Changing an antibody Fv against a Cellvibrio DUF1150 family protein

Target, a DUF1150 family protein from unclassified Cellvibrio (residues written without a prefix): MSESITYALKVIPDDKEIPCHLSELKKDDLFYLVQASKKSELLVATDNAFQSNVNGQTIWSIPHEAHA

Starting Fv (heavy and light residues prefixed H: and L:, numbered sequentially along each chain): VH: EVQLVESGGGLVQPGGSLRLSCAASGFKFDGSRMNWVRQAPGKGLEWVGEIRTKAFGYTTHYAESVKGRFTISRDDSKNSLYLQMNSLKTEDTAVYYCARKDKYILIHNRFIRVDFPWGQGTTVTVSS VL: DIVMTQTPLSLSVTPGQPASISCKSSQSLEDNFGNNYLNWVLQKPGQSPQRLIYEASNRVSGVPDRFSGSGSGTDFTLKISRVEAEDVGVYYCMQSRYLYTFGQGTKLEIK

Computed backbone of the complex, before any changes:
Amino acid sequence: MSESITYALKVIPDDKEIPCHLSELKKDDLFYLVQASKKSELLVATDNAFQSNVNGQTIWSIPHEAHA
Amino acid sequence: EVQLVESGGGLVQPGGSLRLSCAASGFKFDGSRMNWVRQAPGKGLEWVGEIRTKAFGYTTHYAESVKGRFTISRDDSKNSLYLQMNSLKTEDTAVYYCARKDKYILIHNRFIRVDFPWGQGTTVTVSS
Amino acid sequence: DIVMTQTPLSLSVTPGQPASISCKSSQSLEDNFGNNYLNWVLQKPGQSPQRLIYEASNRVSGVPDRFSGSGSGTDFTLKISRVEAEDVGVYYCMQSRYLYTFGQGTKLEIK
Repeated sequence: MSESITYALKVIPDDKEIPCHLSELKKDDLFYLVQASKKSELLVATDNAFQSNVNGQTIWSIPHEAHA
Repeated sequence: EVQLVESGGGLVQPGGSLRLSCAASGFKFDGSRMNWVRQAPGKGLEWVGEIRTKAFGYTTHYAESVKGRFTISRDDSKNSLYLQMNSLKTEDTAVYYCARKDKYILIHNRFIRVDFPWGQGTTVTVSS
Repeated sequence: DIVMTQTPLSLSVTPGQPASISCKSSQSLEDNFGNNYLNWVLQKPGQSPQRLIYEASNRVSGVPDRFSGSGSGTDFTLKISRVEAEDVGVYYCMQSRYLYTFGQGTKLEIK
């Protein structure tokens, strides 16, 4: 079974995009989420990434809002 | 629990000014984009404007109907949102609500909405 | 600005009968992941507005399951399977993908 992995493209100066794991996102970072080759609209982290337990699995989560 | 409490409403003559306040608690106000929404008597809901966080320079946006007359500001140290209303018109008569911009958390590839951030409102009446 | 258009603007419903409200947006409210940023808000007489549905189809905690939302993109529907007396009020759709905009409202009355 193949699972699509959600990762981030963190936006840094000069409009560059750097792939990163969700755990690396910090409050106020600009980023896109990528799932199954689909890219979200531009997002803002509203807090640092954190770990949570969902259905017995530890996962990384990112609070966010749309930048627009 | 999230609470938003609006105050400062009252009766004012056309051309006058009034300053509304919104006291916030139960969430990280300084990380939240905030909105004002109003409802004239017997009318629908109308977005008034927004203010972004310090990280985004406290940038504001306004509905065309209030642009140039209303100013949104915030004091993060007091968890307070403000609406300065100048050059008031009778059509500004409304109940004014403050509201937090919706936030989401990505959990297990799903976006989960965090809360419902509307207050009870404060009434502004503009009449002679 | 994204225009939200509701139909009908008024409903008069016999208790126990279904009701349906349509909301159309001038732009898609769906993101690349299939999330739809469409909300349904109820304002009961004399009360502040309260959210019933977020993301087109998700009930806010405490909202009865007789309320259901559906739709995607630009076309959305709120259904009440069996209208009760406490459901009277004005229903608004609201988009939250961009700067907030609201439909005109649909007044639901009991006949």

Every structure and binding outcome described here was predicted by computation rather than measured.

Variant 1. With H:R52H in place, the binder was predicted to bind worse than the starting design, which remained the incumbent. H:R52, in CDR-H2, had lain against target H67 and hydrogen-bonded to its backbone. The shorter histidine may have lacked the reach for that bond, but the variant gave no reliable pose to inspect.

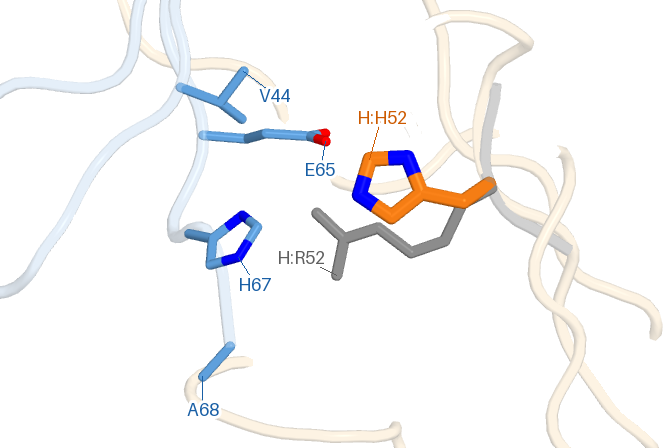
H:R52H beside target V44, E65, H67 and A68, with the old side chain gray, the new one orange and target residues blue. In every panel, a dashed line is a polar contact in that particular model; some don't hold up in repeat predictions, and the text doesn't count them.

Variant 2. For H:D30Y/H:G31A/H:R33G, computed binding weakened relative to the incumbent. Within CDR-H1, H:D30 and H:G31 had only grazed the target, whereas H:R33 had formed a salt bridge with E65 and hydrogen bonds to the backbone of A66, H67 and A68. Losing the arginine was the likeliest cause, although the changes came together and the new pose was uncertain.

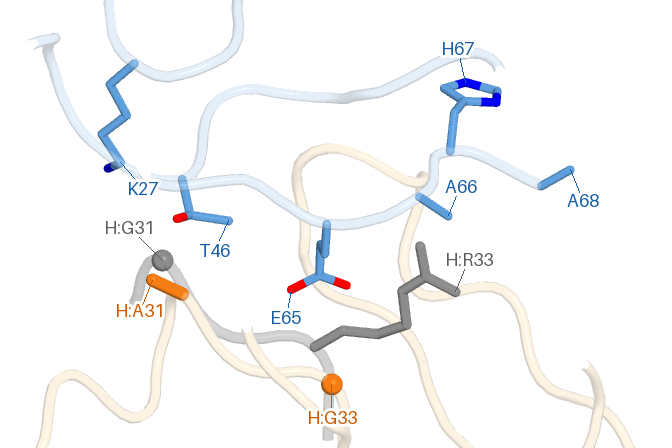
H:R33G and H:G31A with target K27, T46, E65, A66, H67 and A68.

Variant 3. With H:K103Q, predicted binding improved greatly, and this variant became the incumbent. The CDR-H3 lysine had rested against T46; glutamine kept that contact and added a hydrogen bond. A neutral amide, able to both donate and accept, probably suited threonine better than a positive charge did. Elsewhere, H:K101 gained contact with E65, while H:K28 lost its salt bridge to D47.

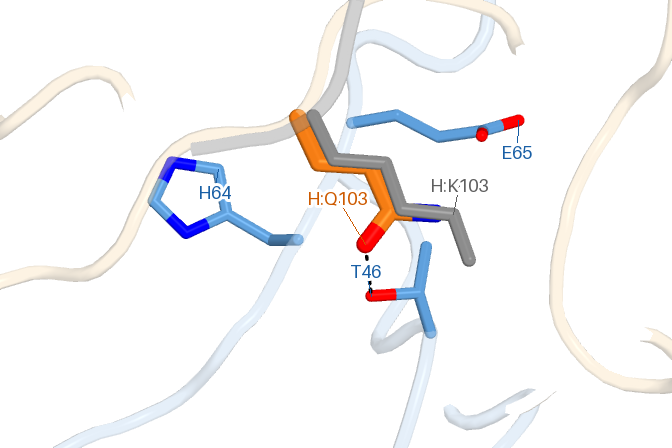
H:K103Q with target T46, H64 and E65.

Variant 4. Where H:K28H/H:R33S was introduced, modelled affinity fell. In CDR-H1, H:H28 still touched K27 but no longer D47. H:S33 hydrogen-bonded to E65, yet lacked arginine's salt bridge and its bonds to the backbone of A66 through A68. H:R52 picked up interactions with E65 and A66, apparently too little to compensate.

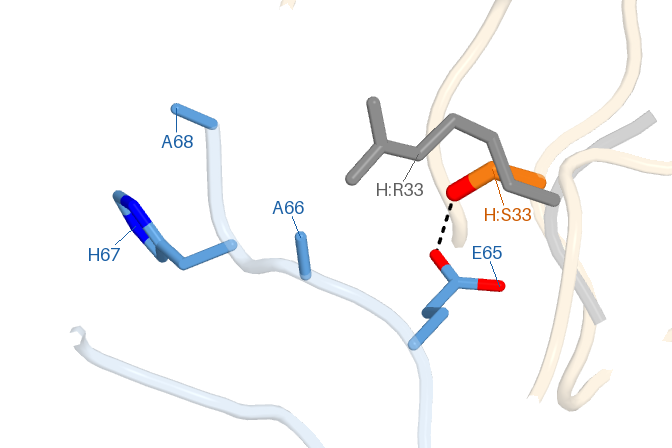
H:R33S with target E65, A66, H67 and A68.

Variant 5. In the modelled complex, H:R33N/H:I105V sharply reduced affinity. Asparagine lacks the charge and length with which H:R33 had held the target's C-terminal end, and valine is smaller than the CDR-H3 isoleucine that had nestled against F50 and P63. Either loss could have mattered, and no dependable pose emerged to show the new contacts.

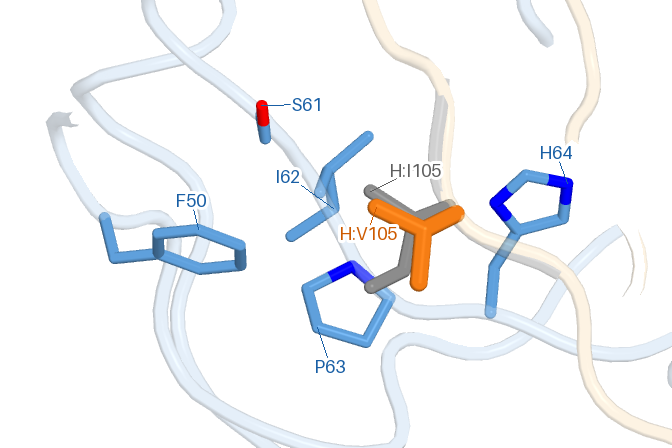
H:I105V with target F50, S61, I62, P63 and H64.

Variant 6. With H:G31A/H:L106F/H:N109D in place, the binder was predicted to bind better, and all three changes were carried forward. In CDR-H3, H:F106 kept leucine's contacts with T6, L22 and L33, and its backbone bonded to that of I62 instead of to S61. H:A31 touched the target only lightly, while H:D109 gave up asparagine's hydrogen bonds to S4, T6 and Q35. The H:K28 salt bridge returned, and H:Q103 lost its hydrogen bond to T46. The larger ring may have filled a mostly hydrophobic patch better, but no single change could be credited.

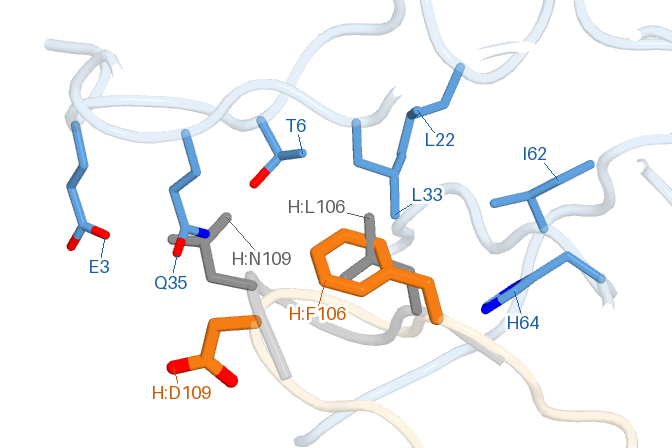
H:L106F and H:N109D with target E3, T6, L22, L33, Q35, I62 and H64.

Variant 7. For H:R33G/H:D109S/L:Y98L, predicted binding was far weaker than the incumbent's. H:G33 made only a backbone hydrogen bond to E65, while H:S109 and, in CDR-L3, L:L98 lost faint contacts with Q35 and A68, respectively. Removal of the arginine's network again seemed the main cost, which a new salt bridge from H:D30 to K27 did not offset.

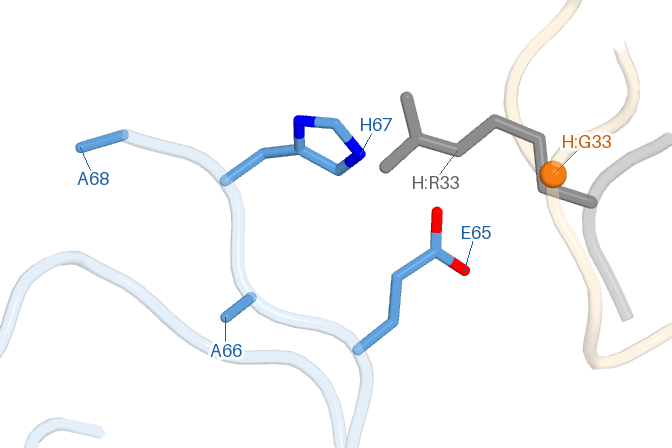
H:R33G with target E65, A66, H67 and A68.

Variant 8. With H:A55K, computed binding held about steady, and the incumbent stayed. This CDR-H2 position leaned on D28 as either alanine or lysine, and no salt bridge formed there despite the opposite charges. Elsewhere, H:D30 gained a salt bridge to K27 as H:K28 lost its own to D47, possibly an even trade.

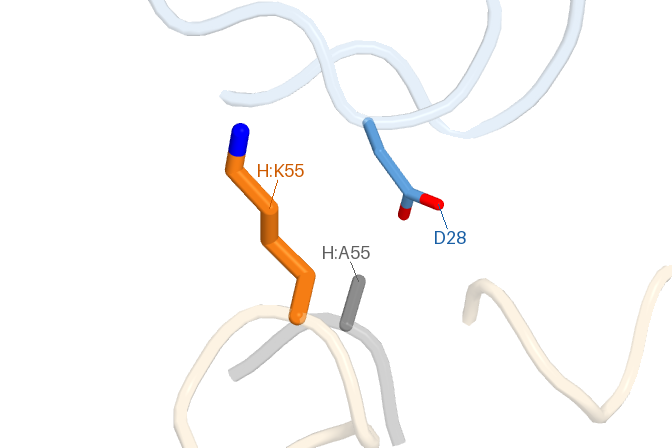
H:A55K with target D28.

Variant 9. Where H:A55K/H:I107T was introduced, predicted affinity climbed, and both changes entered the incumbent. H:K55 again simply touched D28. In CDR-H3, H:I107 had contacted I59, whereas H:T107 settled against S61 and hydrogen-bonded to it. The H:D30 salt bridge also appeared, this time without loss of the H:K28 bridge. Since H:A55K alone had been neutral, the gain probably came from threonine's small polar side chain meeting serine, though cooperation with the lysine remained possible.

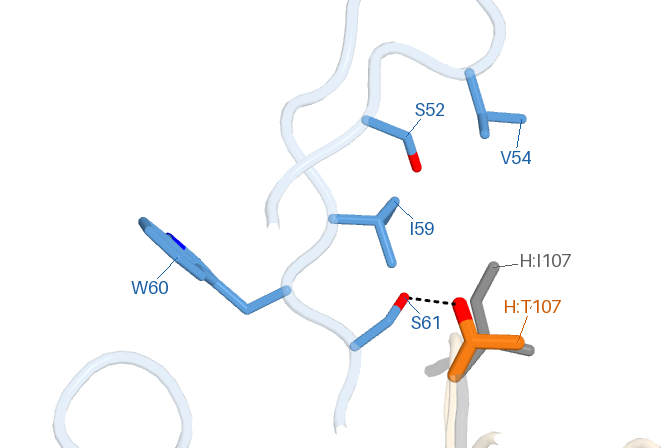
H:I107T with target S52, V54, I59, W60 and S61.

Variant 10. For the binder in complex with its target, H:T53M/H:D102P was computed to reduce affinity greatly. H:M53, in CDR-H2, gained a contact with V44, and CDR-H3 position H:102 only brushed E65 before and after. H:T107 lost its close fit against S61, but H:K55 and H:Q103 gained hydrogen bonds, so the contacts did not explain so large a drop. Proline may have strained the loop by restricting its backbone.

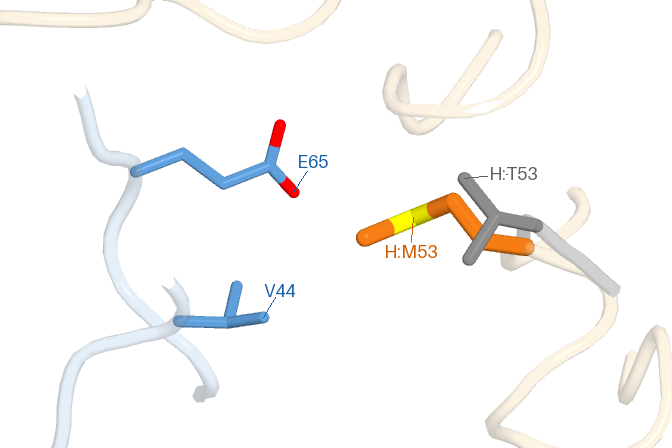
H:T53M with target V44 and E65.

Variant 11. With H:D109G in place, the binder was expected to bind about as well, and the change was not kept. In the incumbent, H:D109 had come to hydrogen-bond with T6 and Q35, whereas glycine merely skimmed Q35. Those bonds apparently added little, as often happens when water can satisfy the same polar groups.

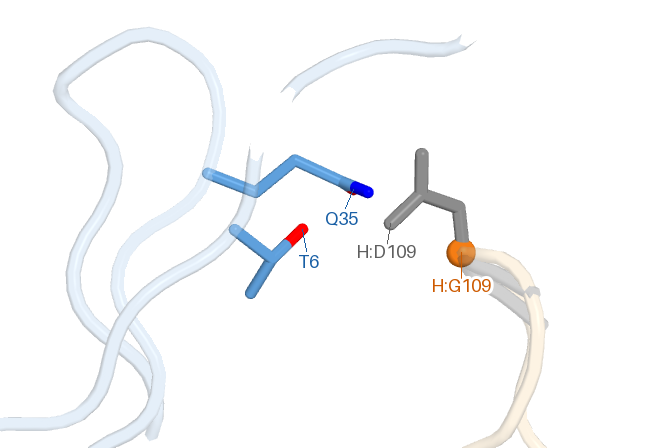
H:D109G with target T6 and Q35.

Variant 12. For H:D102P/L:F33L, modelled binding weakened relative to the incumbent. L:F33, in CDR-L1, had spread across target L33, Q35, K38, K39 and S40, while leucine reached only K38 and S40. H:P102 kept a marginal contact with E65. This variant alone could not separate the smaller light-chain footprint from a backbone effect of proline.

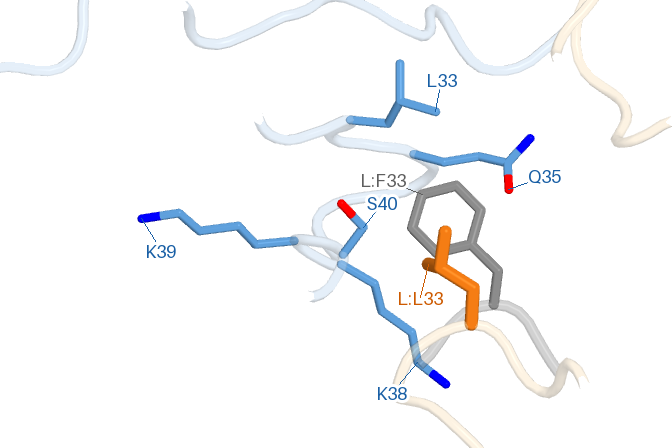
L:F33L with target L33, Q35, K38, K39 and S40.

Variant 13. With H:D30L/H:F56Y, predicted binding weakened greatly. H:L30 could not keep the salt bridge to K27. In CDR-H2, H:Y56 retained contact with V44 and H67 but lost target L30, perhaps because its hydroxyl suited that nonpolar spot poorly. The salt bridge between H:R33 and E65 also disappeared, leaving several possible causes.

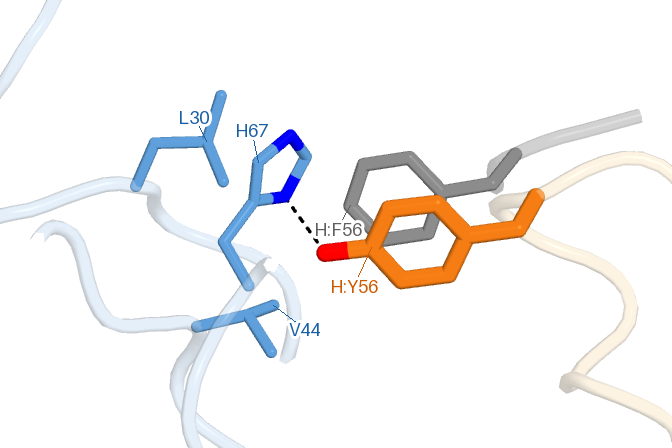
H:F56Y with target L30, V44 and H67.

Variant 14. Where L:F33L was made alone, computed affinity was roughly preserved, and the incumbent stood. Leucine again touched only K38 and S40, so the ring's wider footprint appeared dispensable. That pointed to H:D102P as the likely liability in variant 12, and perhaps in variant 10 too.

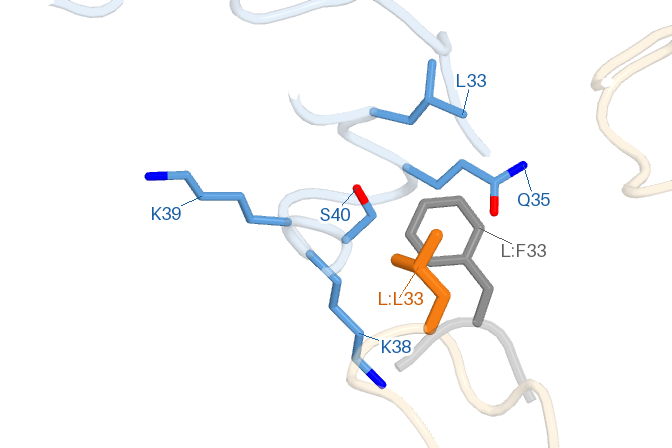
L:F33L with target L33, Q35, K38, K39 and S40.

Variant 15. In the predicted complex, H:R52H/H:Y104L lowered affinity steeply. H:L104, in CDR-H3, preserved tyrosine's contact and backbone pairing with H64. H:H52 lost arginine's hydrogen bond to the H67 backbone, and H:R33 lost its bond there as well. Together with variant 1, this implicated H:R52H, although removing the aromatic ring may have added to the cost.

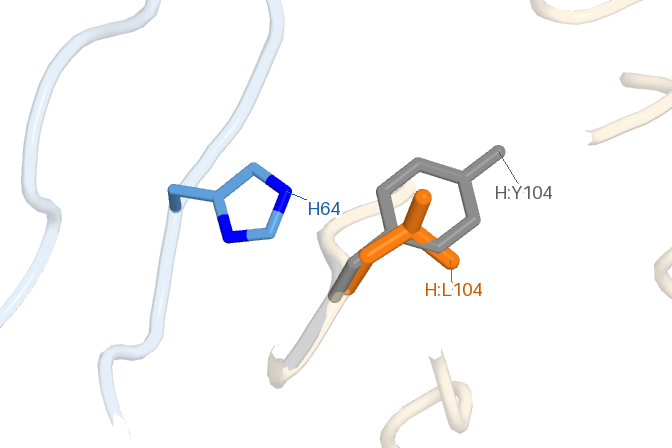
H:Y104L with target H64.

The best design was variant 9, which carried H:G31A/H:A55K/H:K103Q/H:L106F/H:I107T/H:N109D and was predicted to bind far better than the start. Its sequence: VH: EVQLVESGGGLVQPGGSLRLSCAASGFKFDASRMNWVRQAPGKGLEWVGEIRTKKFGYTTHYAESVKGRFTISRDDSKNSLYLQMNSLKTEDTAVYYCARKDQYIFTHDRFIRVDFPWGQGTTVTVSS VL: DIVMTQTPLSLSVTPGQPASISCKSSQSLEDNFGNNYLNWVLQKPGQSPQRLIYEASNRVSGVPDRFSGSGSGTDFTLKISRVEAEDVGVYYCMQSRYLYTFGQGTKLEIK

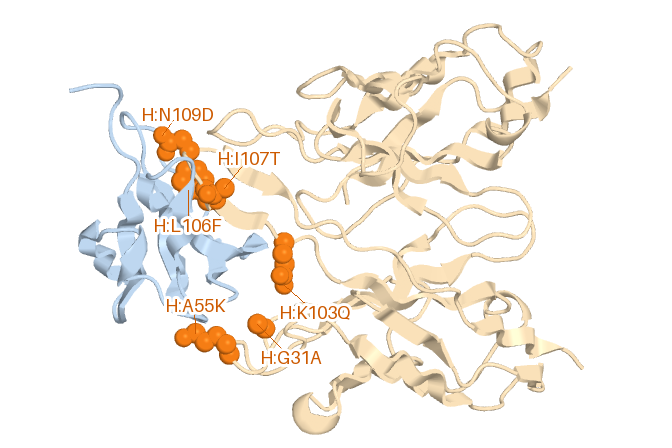
The whole final complex, with the target pale blue, the binder pale orange and side chains that differ from the start as orange spheres.

Against this target, the predictions favored long, positively charged side chains at H:33 and H:52, where arginines held E65 and the backbone of A66 through A68. In CDR-H3, they favored a neutral amide at H:103 beside T46 and a small hydroxyl-bearing residue at H:107 beside S61. Between these, H:Y104 and H:F106 paired with the target's backbone, while hydrophobic H:I105 and H:F106 covered F50, P63, L22 and L33. The side-chain preferences at H:104 through H:106 rested on combined changes, as did those for an acid at H:30 facing K27 and phenylalanine at H:56 facing target L30 and V44.

The predictions tolerated alanine or lysine at H:55, glycine at H:109 and leucine at L:33. They disfavored every variant that shortened H:R33 or H:R52, and both that placed proline at H:102.